Side-chain changes in a minibinder for a bacterial bAvd-like domain

The starting design is an 84-residue minibinder that rests its first two helices against a mostly helical face of its target, a bacterial bAvd-like domain-containing protein.

Target sequence: MKESPIFVKTFDLLKWVIGHTEKFPKTQRFFLAKRINDALFDFYELIGEAAKIKERQIVLLQQADVRLQRLKHYFRLALELRYVSFDQYTFLVKDAGEVGRLLGGWMKSLDNTRNHREGGSAGQR

Starting binder sequence: MSERQKRLRRLAKSAFKQAIELLDFVENEEEFREIVGAIKKLIELLEKYEEEGEEIDEEEVEEIAEWVFEKFAKKAERALRKAR

Predicted structure:
């Protein structure tokens, strides 16, 4: 089974980001680099859980969206501190933007499906 | 390195870490720029101390740290109220 685009793109982005945050000044690796890496790792885990836990999909995806916003903020900070180049920042924003659009589409599809449902089989309470 | 300067270095590091966490609560562009401004000042202080041997200005670091800690406390309190 081929992986869906959001998982493939996120994993590729994660590898790319780790390669760059590893080059941050040594004093910042335990602070800003960790925050960046954690946000992206958390995002990847949340979308993976959303694919497995049907009843909590929308909540998990909303939590994932928060992590993606944090990632963009942290990477913008890295640009302001000159730990990454403008080209590197632009690449991150473009790729995170593509991931964000896939996430948004996923969340929208769940809202439409939920609006048309008569009722849920699990969690009737 | 004096004990006073060691304390000011620790304060700057604590404020820096807290300021990064503040980005989790940012609500608008103006707020983002304020937090980034504080982070830049803290990094400058720390780098000049570590790399150039320049003493940390106590009033400057304490002012920035107070702003950061107070802002974080207000954001955290709001988050806890909303979660209840």
């Amino acid at each position: 089974m081929k992986e869906s685009p959001i998982f493939v793109k996120t994993f590729d982005l994660l590898k790319w980001v780790i390669g760059h945050t590893e080059k941050f000044p040594k004093t910042q690796r335990f602070f800003l680099a960790k925050r960046i890496n954690d946000a992206l790792f958390d995002f990847y885990e949340l979308i993976g859980e959303a694919a497995k836990i049907k009843e909590r999909q929308i909540v998990l995806l909303q939590q994932a969206d928060v992590r993606l916003q944090r990632l963009k903020h942290y990477f913008r900070l890295a640009l302001e501190l000159r730990y990454v180049s403008f080209d590197q920042y632009t690449f991150l924003v473009k790729d995170a933007g593509e991931v964000g659009r896939l996430l948004g589409g996923w969340m929208k599809s769940l809202d439409n499906t939920r609006n048309h449902r008569e009722g849920g089989s699990a969690g009737q309470r | 390195m004096s004990e006073r300067q060691k304390r000011l270095r620790r304060l700057a590091k604590s404020a820096f870490k807290q300021a990064i966490e503040l980005l989790d609560f940012v609500e608008n562009e103006e707020e983002f720029r304020e937090i980034v401004g504080a982070i830049k000042k803290l990094i400058e202080l720390l780098e000049k101390y570590e790399e150039e041997g320049e003493e940390i200005d106590e009033e400057e670091v304490e002012e920035i740290a107070e702003w950061v800690f107070e802002k974080f406390a207000k954001k955290a309190e709001r988050a806890l109220r909303k979660a209840r």

The structures and changes in binding described here all come from computation, not measurement. On the binder's first helix, Phe16 and Lys17 lie against target Phe31, Leu23 meets Tyr74 and Leu77, and Asp24 forms salt bridges with Arg35 and Arg70. The second helix runs past target Arg76, Leu77, Glu80 and Leu81. Each step mutates the reference, the best design so far, which is replaced only when a variant improves on it. Mutated residues always belong to the binder, and the partners they contact to the target.

The first step is F16H/E21V/E29Y. Phe16 rests on target Gln28 and Phe31, Glu21 lies along Arg35, and Glu29 forms a salt bridge with Arg76. The combination is predicted to be deleterious. The variant cannot be placed reliably on the target, perhaps because it gives up both a hydrophobic contact and a charge pair.

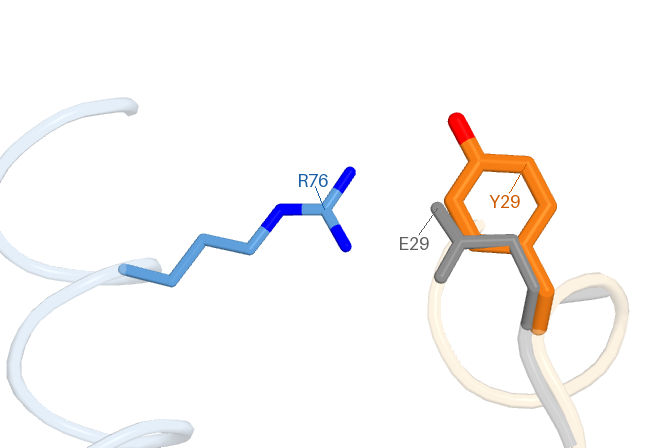
E29Y near target Arg76, with the variant laid onto the earlier design's pose, the old side chain gray, the new one orange and target residues blue. Here and below, any dashes link polar atoms that lie close in one sampled model; the discussion ignores those that don't recur across predictions.

F16Y/F32R alters two aromatic residues: Phe16, beside target Gln28 and Phe31, and Phe32, against His73 and Arg76. Its predicted effect is deleterious, and no dependable binding geometry emerges. An arginine so near Arg76 could be repelled, although the added hydroxyl at position 16 may also contribute.

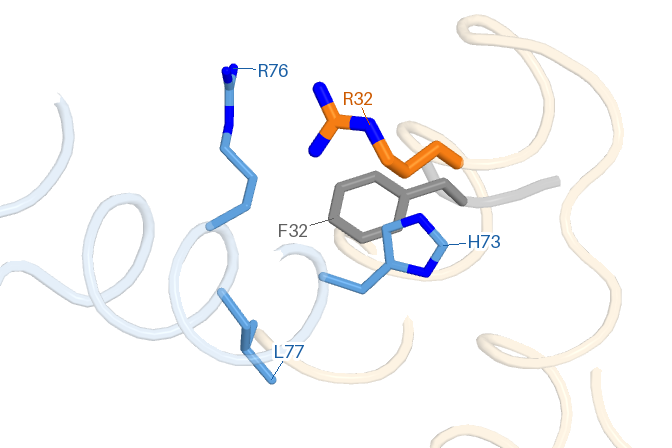
F32R with target His73, Arg76 and Leu77.

Next comes E21D/R33E/K40G. Glu21 contacts target Arg35, Arg33 sits near the like charge of Arg76, and Lys40 pairs with Glu80. This set is predicted to be deleterious, leaving the binder's position uncertain. Any relief of repulsion at position 33 may be outweighed by glycine at 40, which removes a salt bridge and tends to destabilize a helix.

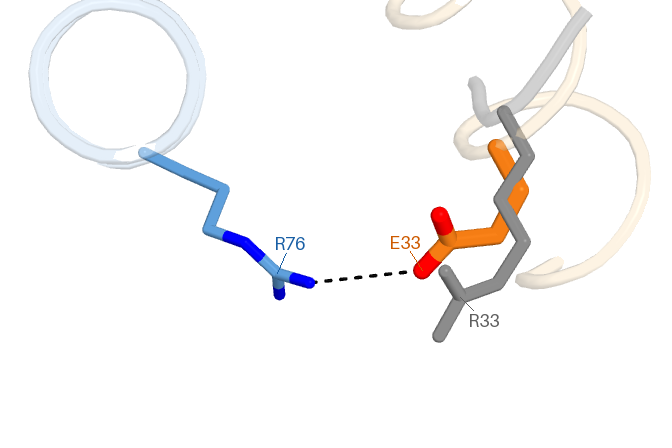
R33E beside target Arg76.

K17R/E21Q/R33Q changes Lys17, which lies on target Phe31, along with Glu21 by Arg35 and Arg33 by Arg76. The prediction is beneficial, and the variant becomes the reference. Arg17 and Gln21 keep their predecessors' partners, while Gln33 only brushes Arg76 and Glu80. Removing the positive charge beside Arg76 is a plausible advantage, but the three mutations share the credit.

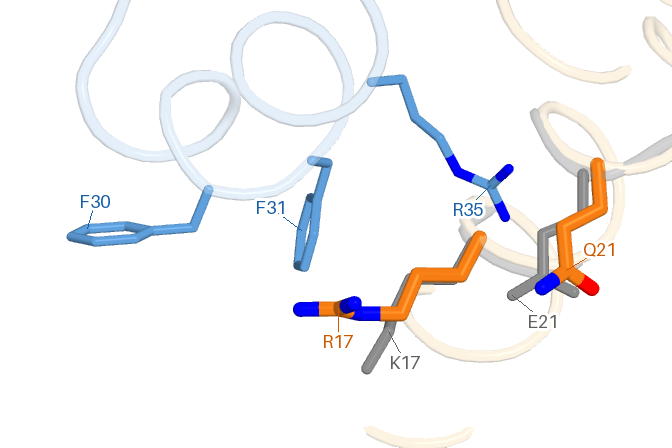
K17R and E21Q with target Phe30, Phe31 and Arg35.

In K13R/E29D, Lys13 starts out just grazing target Phe31, and Glu29 holds the salt bridge to Arg76. Although both mutations preserve charge, the pair is predicted to be deleterious. The complex is no longer modelled with confidence. Aspartate may be too short to reach Arg76, and it suits a helix less well than glutamate.

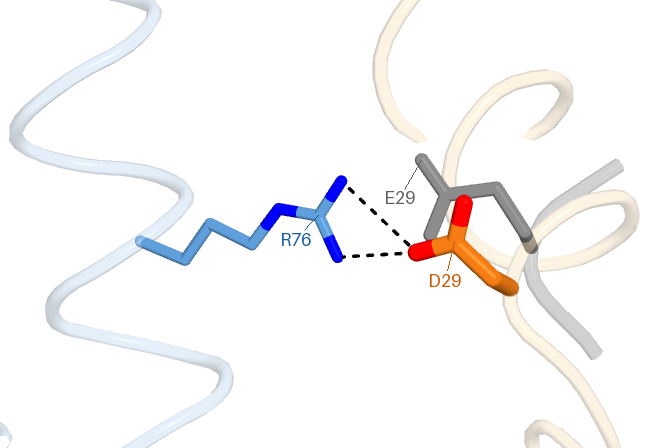
E29D opposite target Arg76.

K6E/K13E reverses two charges, at Lys6, which has no lasting target contact, and at Lys13, on the fringe of Phe31. This step is predicted to be beneficial and is carried forward. Glu6 remains clear of the target and Glu13 lightly touches Gln28, while binder Ile20 gains the contact with Phe31 that Phe16 loses. These shifts explain little, though a less positive binder may suit this arginine-rich face.

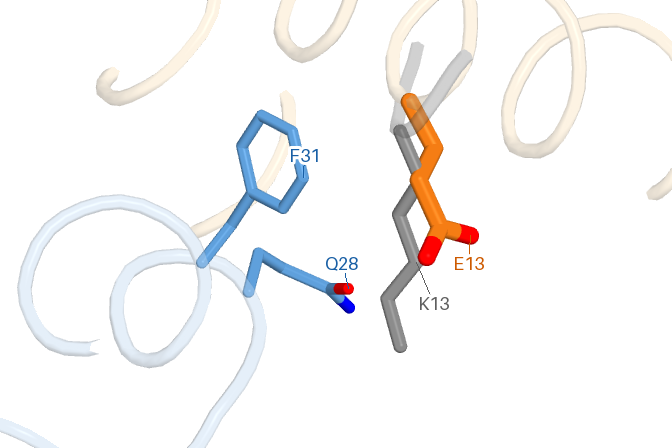
K13E near target Gln28 and Phe31.

I20L/L23E/Q33E involves Ile20 on target Phe31, Leu23 against Tyr74 and Leu77, and Gln33 at the edge of Arg76 and Glu80. The predicted result is strongly deleterious, with no trustworthy placement of the binder. A likely cause is the carboxylate at position 23, which would be costly to bury against Leu77, though the other mutations cannot be cleared.

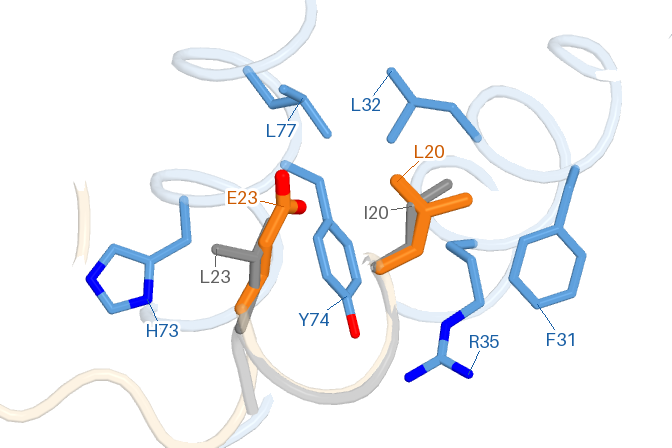
I20L and L23E, laid onto the earlier design's pose, with target Phe31, Leu32, Arg35, His73, Tyr74 and Leu77.

The single mutation Q21E restores the original glutamate where Gln21 now rests against target Phe31. It is predicted to be deleterious. Glu21 forms a salt bridge with Arg35, so the new contact does not account for the result. An exposed ion pair may be worth less here than a neutral side chain beside the aromatic ring.

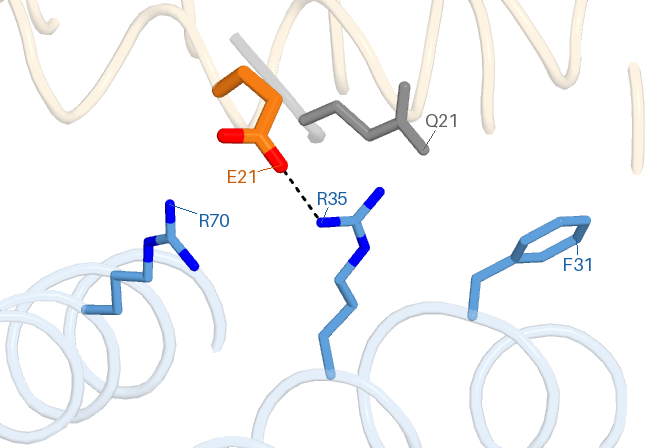
Q21E with target Phe31, Arg35 and Arg70.

R17G/D24L replaces Arg17, which lies on target Phe31, and Asp24, which bridges to Arg35 and Arg70 and hydrogen-bonds to Tyr74. Together they are predicted to be deleterious. Gly17 scarcely reaches Arg35, and Leu24 settles against Arg70 and Tyr74. Neighboring contacts rearrange: binder Ile20 trades Phe31 for Tyr74, Leu23 loses Tyr74, and Phe16 regains Phe31. In this setting the new packing apparently does not repay what is lost.

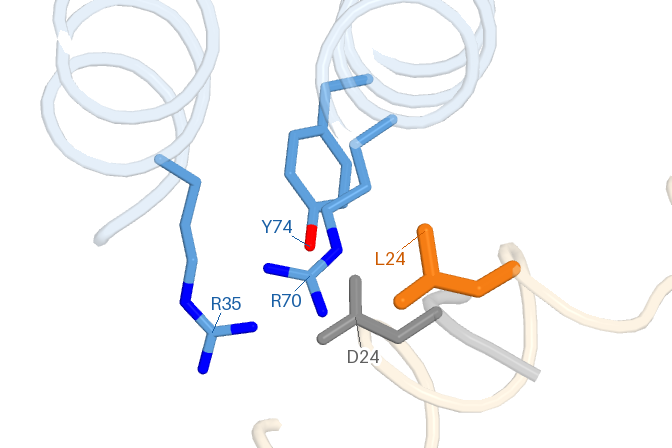
D24L among target Arg35, Arg70 and Tyr74.

E13Q/I20V removes the charge of Glu13, in slight contact with target Gln28, and shortens Ile20, which sits on Phe31. The change is predicted to be neutral, so the reference stands. Gln13 has no persistent partner, Val20 still reaches Phe31, and binder Phe16 returns to that ring. A smaller branched hydrophobic residue seems tolerable at position 20.

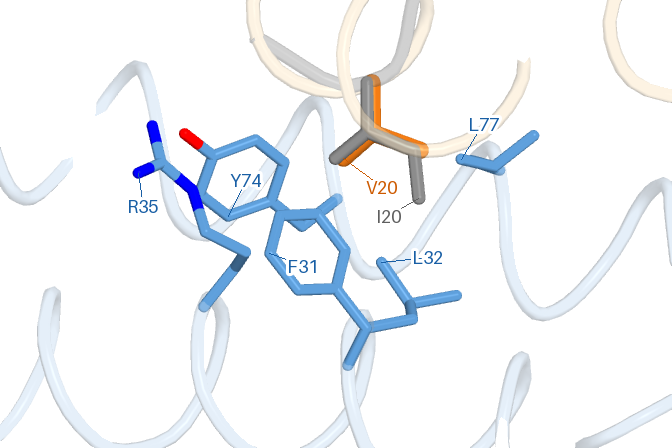
I20V with target Phe31, Leu32, Arg35, Tyr74 and Leu77.

F16M/L23I/D24L follows. Phe16 currently contacts target Arg29, Leu23 lies against Tyr74 and Leu77, and Asp24 keeps its polar bonds to Arg35, Arg70 and Tyr74. The predicted effect is beneficial, and all three mutations enter the reference. Met16 rests on Phe31, Ile23 on His73 and Leu77, and Leu24 on Arg70, His73 and Tyr74. Binder Glu13 gains Phe31, Ile20 gains Tyr74 and Phe32 shifts from His73 to Glu80, while Val26 and Val36 lose His73 and Leu77, respectively. Nonpolar packing thus replaces a charged network. Since D24L fared differently alongside R17G, its value probably depends on its neighbors.

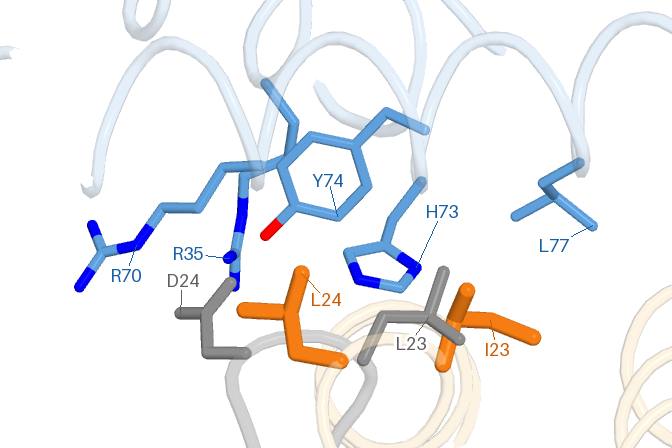
D24L and L23I with target Arg35, Arg70, His73, Tyr74 and Leu77.

F32Y/Q33Y places tyrosines at Phe32, which leans on target Arg76 and Glu80, and at Gln33, now hydrogen-bonded to Glu80. This pair is predicted to be deleterious. Tyr32 keeps the same partners, but Tyr33 merely rests against Glu80, and binder Val36 loses touch with that residue. The missing hydrogen bond, or crowding by the rings, could be responsible.

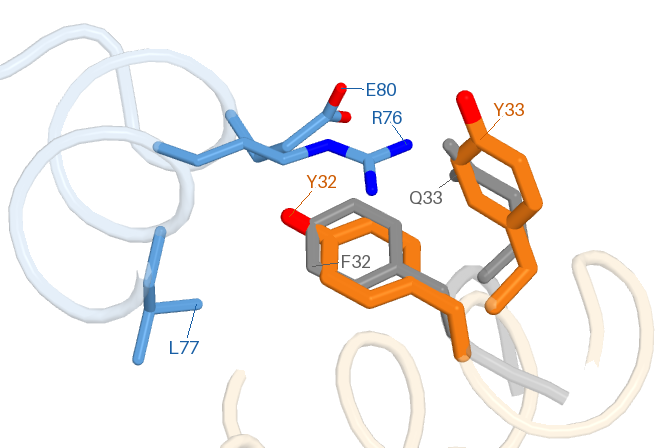
F32Y and Q33Y with target Arg76, Leu77 and Glu80.

F32Y/K40A combines the same change at Phe32, beside target Arg76 and Glu80, with truncation of Lys40, which now lies against Leu81. The prediction is strongly deleterious, and the binder finds no well-defined position. Alanine may leave Leu81 uncovered, but Tyr32 is common to this step and the preceding one and may also carry a cost.

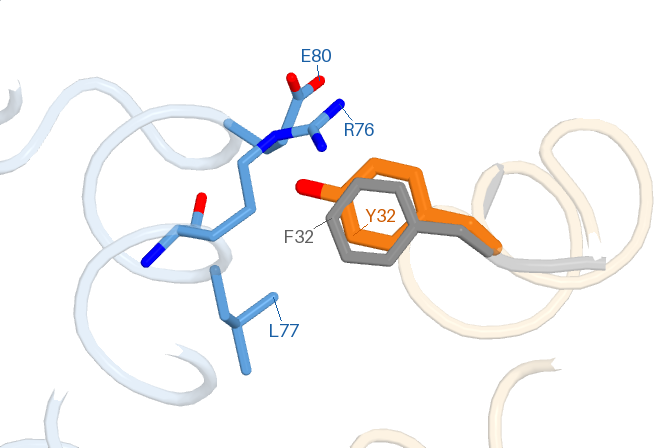
F32Y, laid onto the earlier design's pose, with target Arg76, Leu77 and Glu80.

L24K/I43V changes Leu24, set against target Arg70, His73 and Tyr74, and Ile43, which covers Leu81. These mutations are predicted to be strongly deleterious. Lys24 retains only Arg70, a residue of like charge, and Val43 just skims Leu81 and Tyr83. Binder Ile20 loses Phe31 and Lys40 loses Leu81, although Ile23 gains Tyr74. Repulsion and thinner hydrophobic cover probably act together.

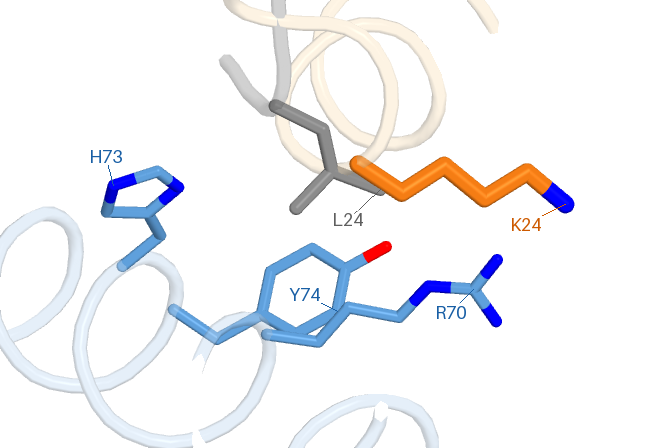
L24K with target Arg70, His73 and Tyr74.

E13Y/M16I/I43T alters Glu13 and Met16, both on target Phe31, and Ile43 on Leu81. The predicted outcome is deleterious. Tyr13 reaches Thr27 as well as Phe31, but Ile16 keeps only a faint contact with Gln28, and Thr43 leaves Leu81 to graze Thr27, Gln28 and Tyr83. The added ring seems unable to offset the loss of packing at positions 16 and 43.

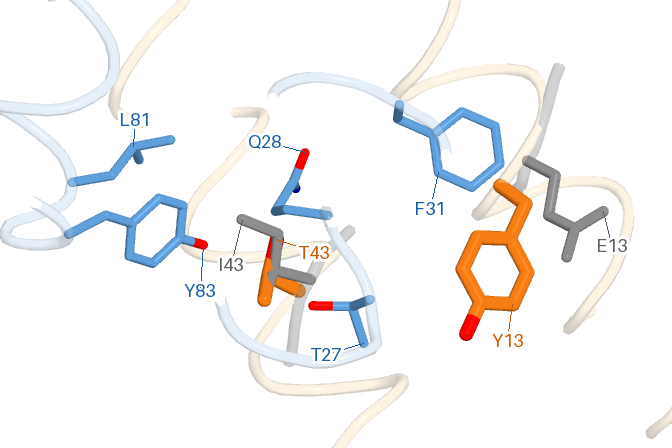
I43T and E13Y with target Thr27, Gln28, Phe31, Leu81 and Tyr83.

In L24Q/K40Y, glutamine replaces Leu24 against target Arg70, His73 and Tyr74, and tyrosine replaces Lys40 beside Leu81. The variant is predicted to be strongly deleterious, and its arrangement on the target is unresolved. An amide may fit poorly where leucine packed, and a rigid ring may not substitute for lysine's flexible chain.

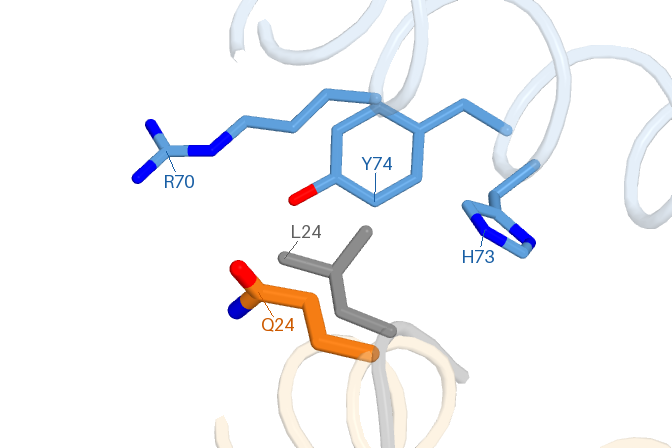
L24Q, laid onto the earlier design's pose, with target Arg70, His73 and Tyr74.

R17G alone removes the side chain of Arg17, which lies on target Phe31. The mutation is predicted to be beneficial and is retained. The backbone of Gly17 hydrogen-bonds to Arg35, suggesting that removing a bulky, positive side chain lets that arginine approach the helix. The earlier R17G/D24L variant lacked this bond, so the advantage may depend on the surroundings provided by Met16 and Ile23.

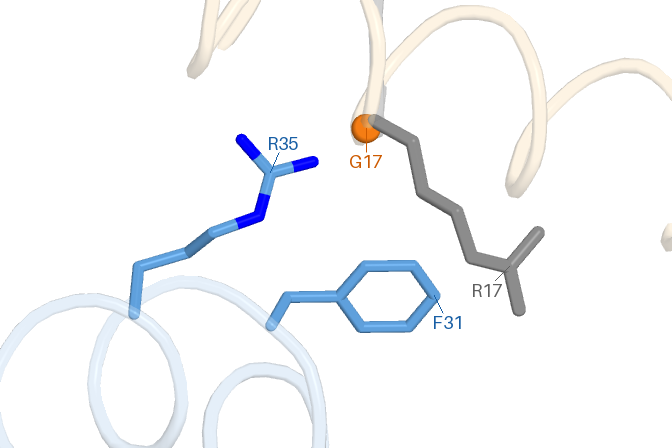
R17G with target Phe31 and Arg35.

F25P replaces Phe25, a residue of the first helix with no steady partner on the target. It is predicted to be deleterious. Pro25 makes no lasting contact either, so the cause is probably internal: proline lacks a backbone amide hydrogen and could distort the helix next to Leu24.

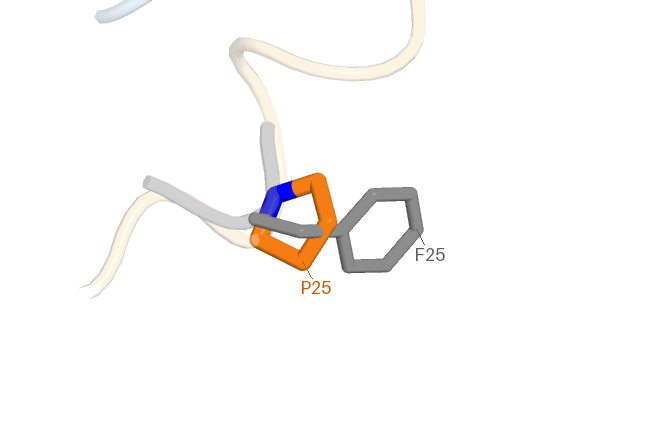
F25P, with no target residue close enough to be drawn.

The best design overall is the reference obtained with R17G. It carries K6E/K13E/F16M/K17G/E21Q/L23I/D24L/R33Q, has a confidently modelled interface, and is predicted to bind far better than the starting design.

Final binder sequence: MSERQERLRRLAESAMGQAIQLILFVENEEEFQEIVGAIKKLIELLEKYEEEGEEIDEEEVEEIAEWVFEKFAKKAERALRKAR

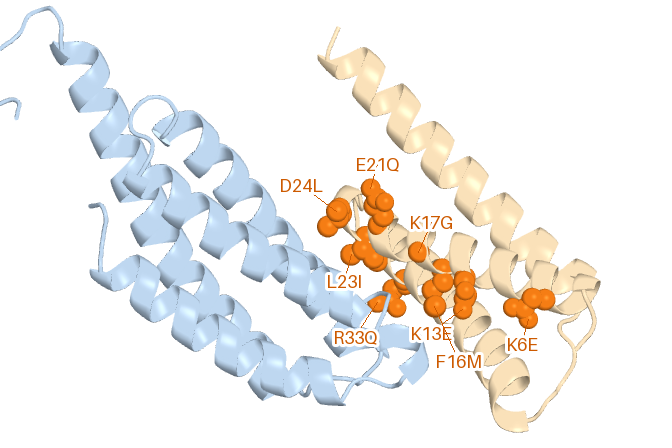
The final complex, with the target pale blue, the binder pale orange and side chains that differ from the start shown as orange spheres.

For this target, the predictions favor a largely nonpolar ridge along the binder's first helix. Met16 covers target Gln28 and Phe31, while Ile20, for which valine appears tolerable, spans Phe31, Leu32, Tyr74 and Leu77. Ile23 meets His73 and Leu77, and Leu24 meets Arg70, His73 and Tyr74, though this leucine is favored only in the company of Met16 and Ile23. In that setting, glycine at position 17 is preferred to arginine and offers its backbone to target Arg35. Glutamine is preferred to glutamate at position 21.

On the second helix, the favored design keeps Glu29 paired with target Arg76, Phe32 against Arg76 and Glu80, and a neutral glutamine at 33. Val36 adjoins Glu80, and Ile39, the long chain of Lys40 and Ile43 cover Leu81. The predictions argue against proline at 25 and, less certainly because these mutations came in combinations, against charge at 23, lysine or glutamine at 24, replacing residues 29, 32 or 40, and shortening Ile43. Despite its many arginines, this surface appears to favor close packing, with few well-placed polar bonds, over additional salt bridges.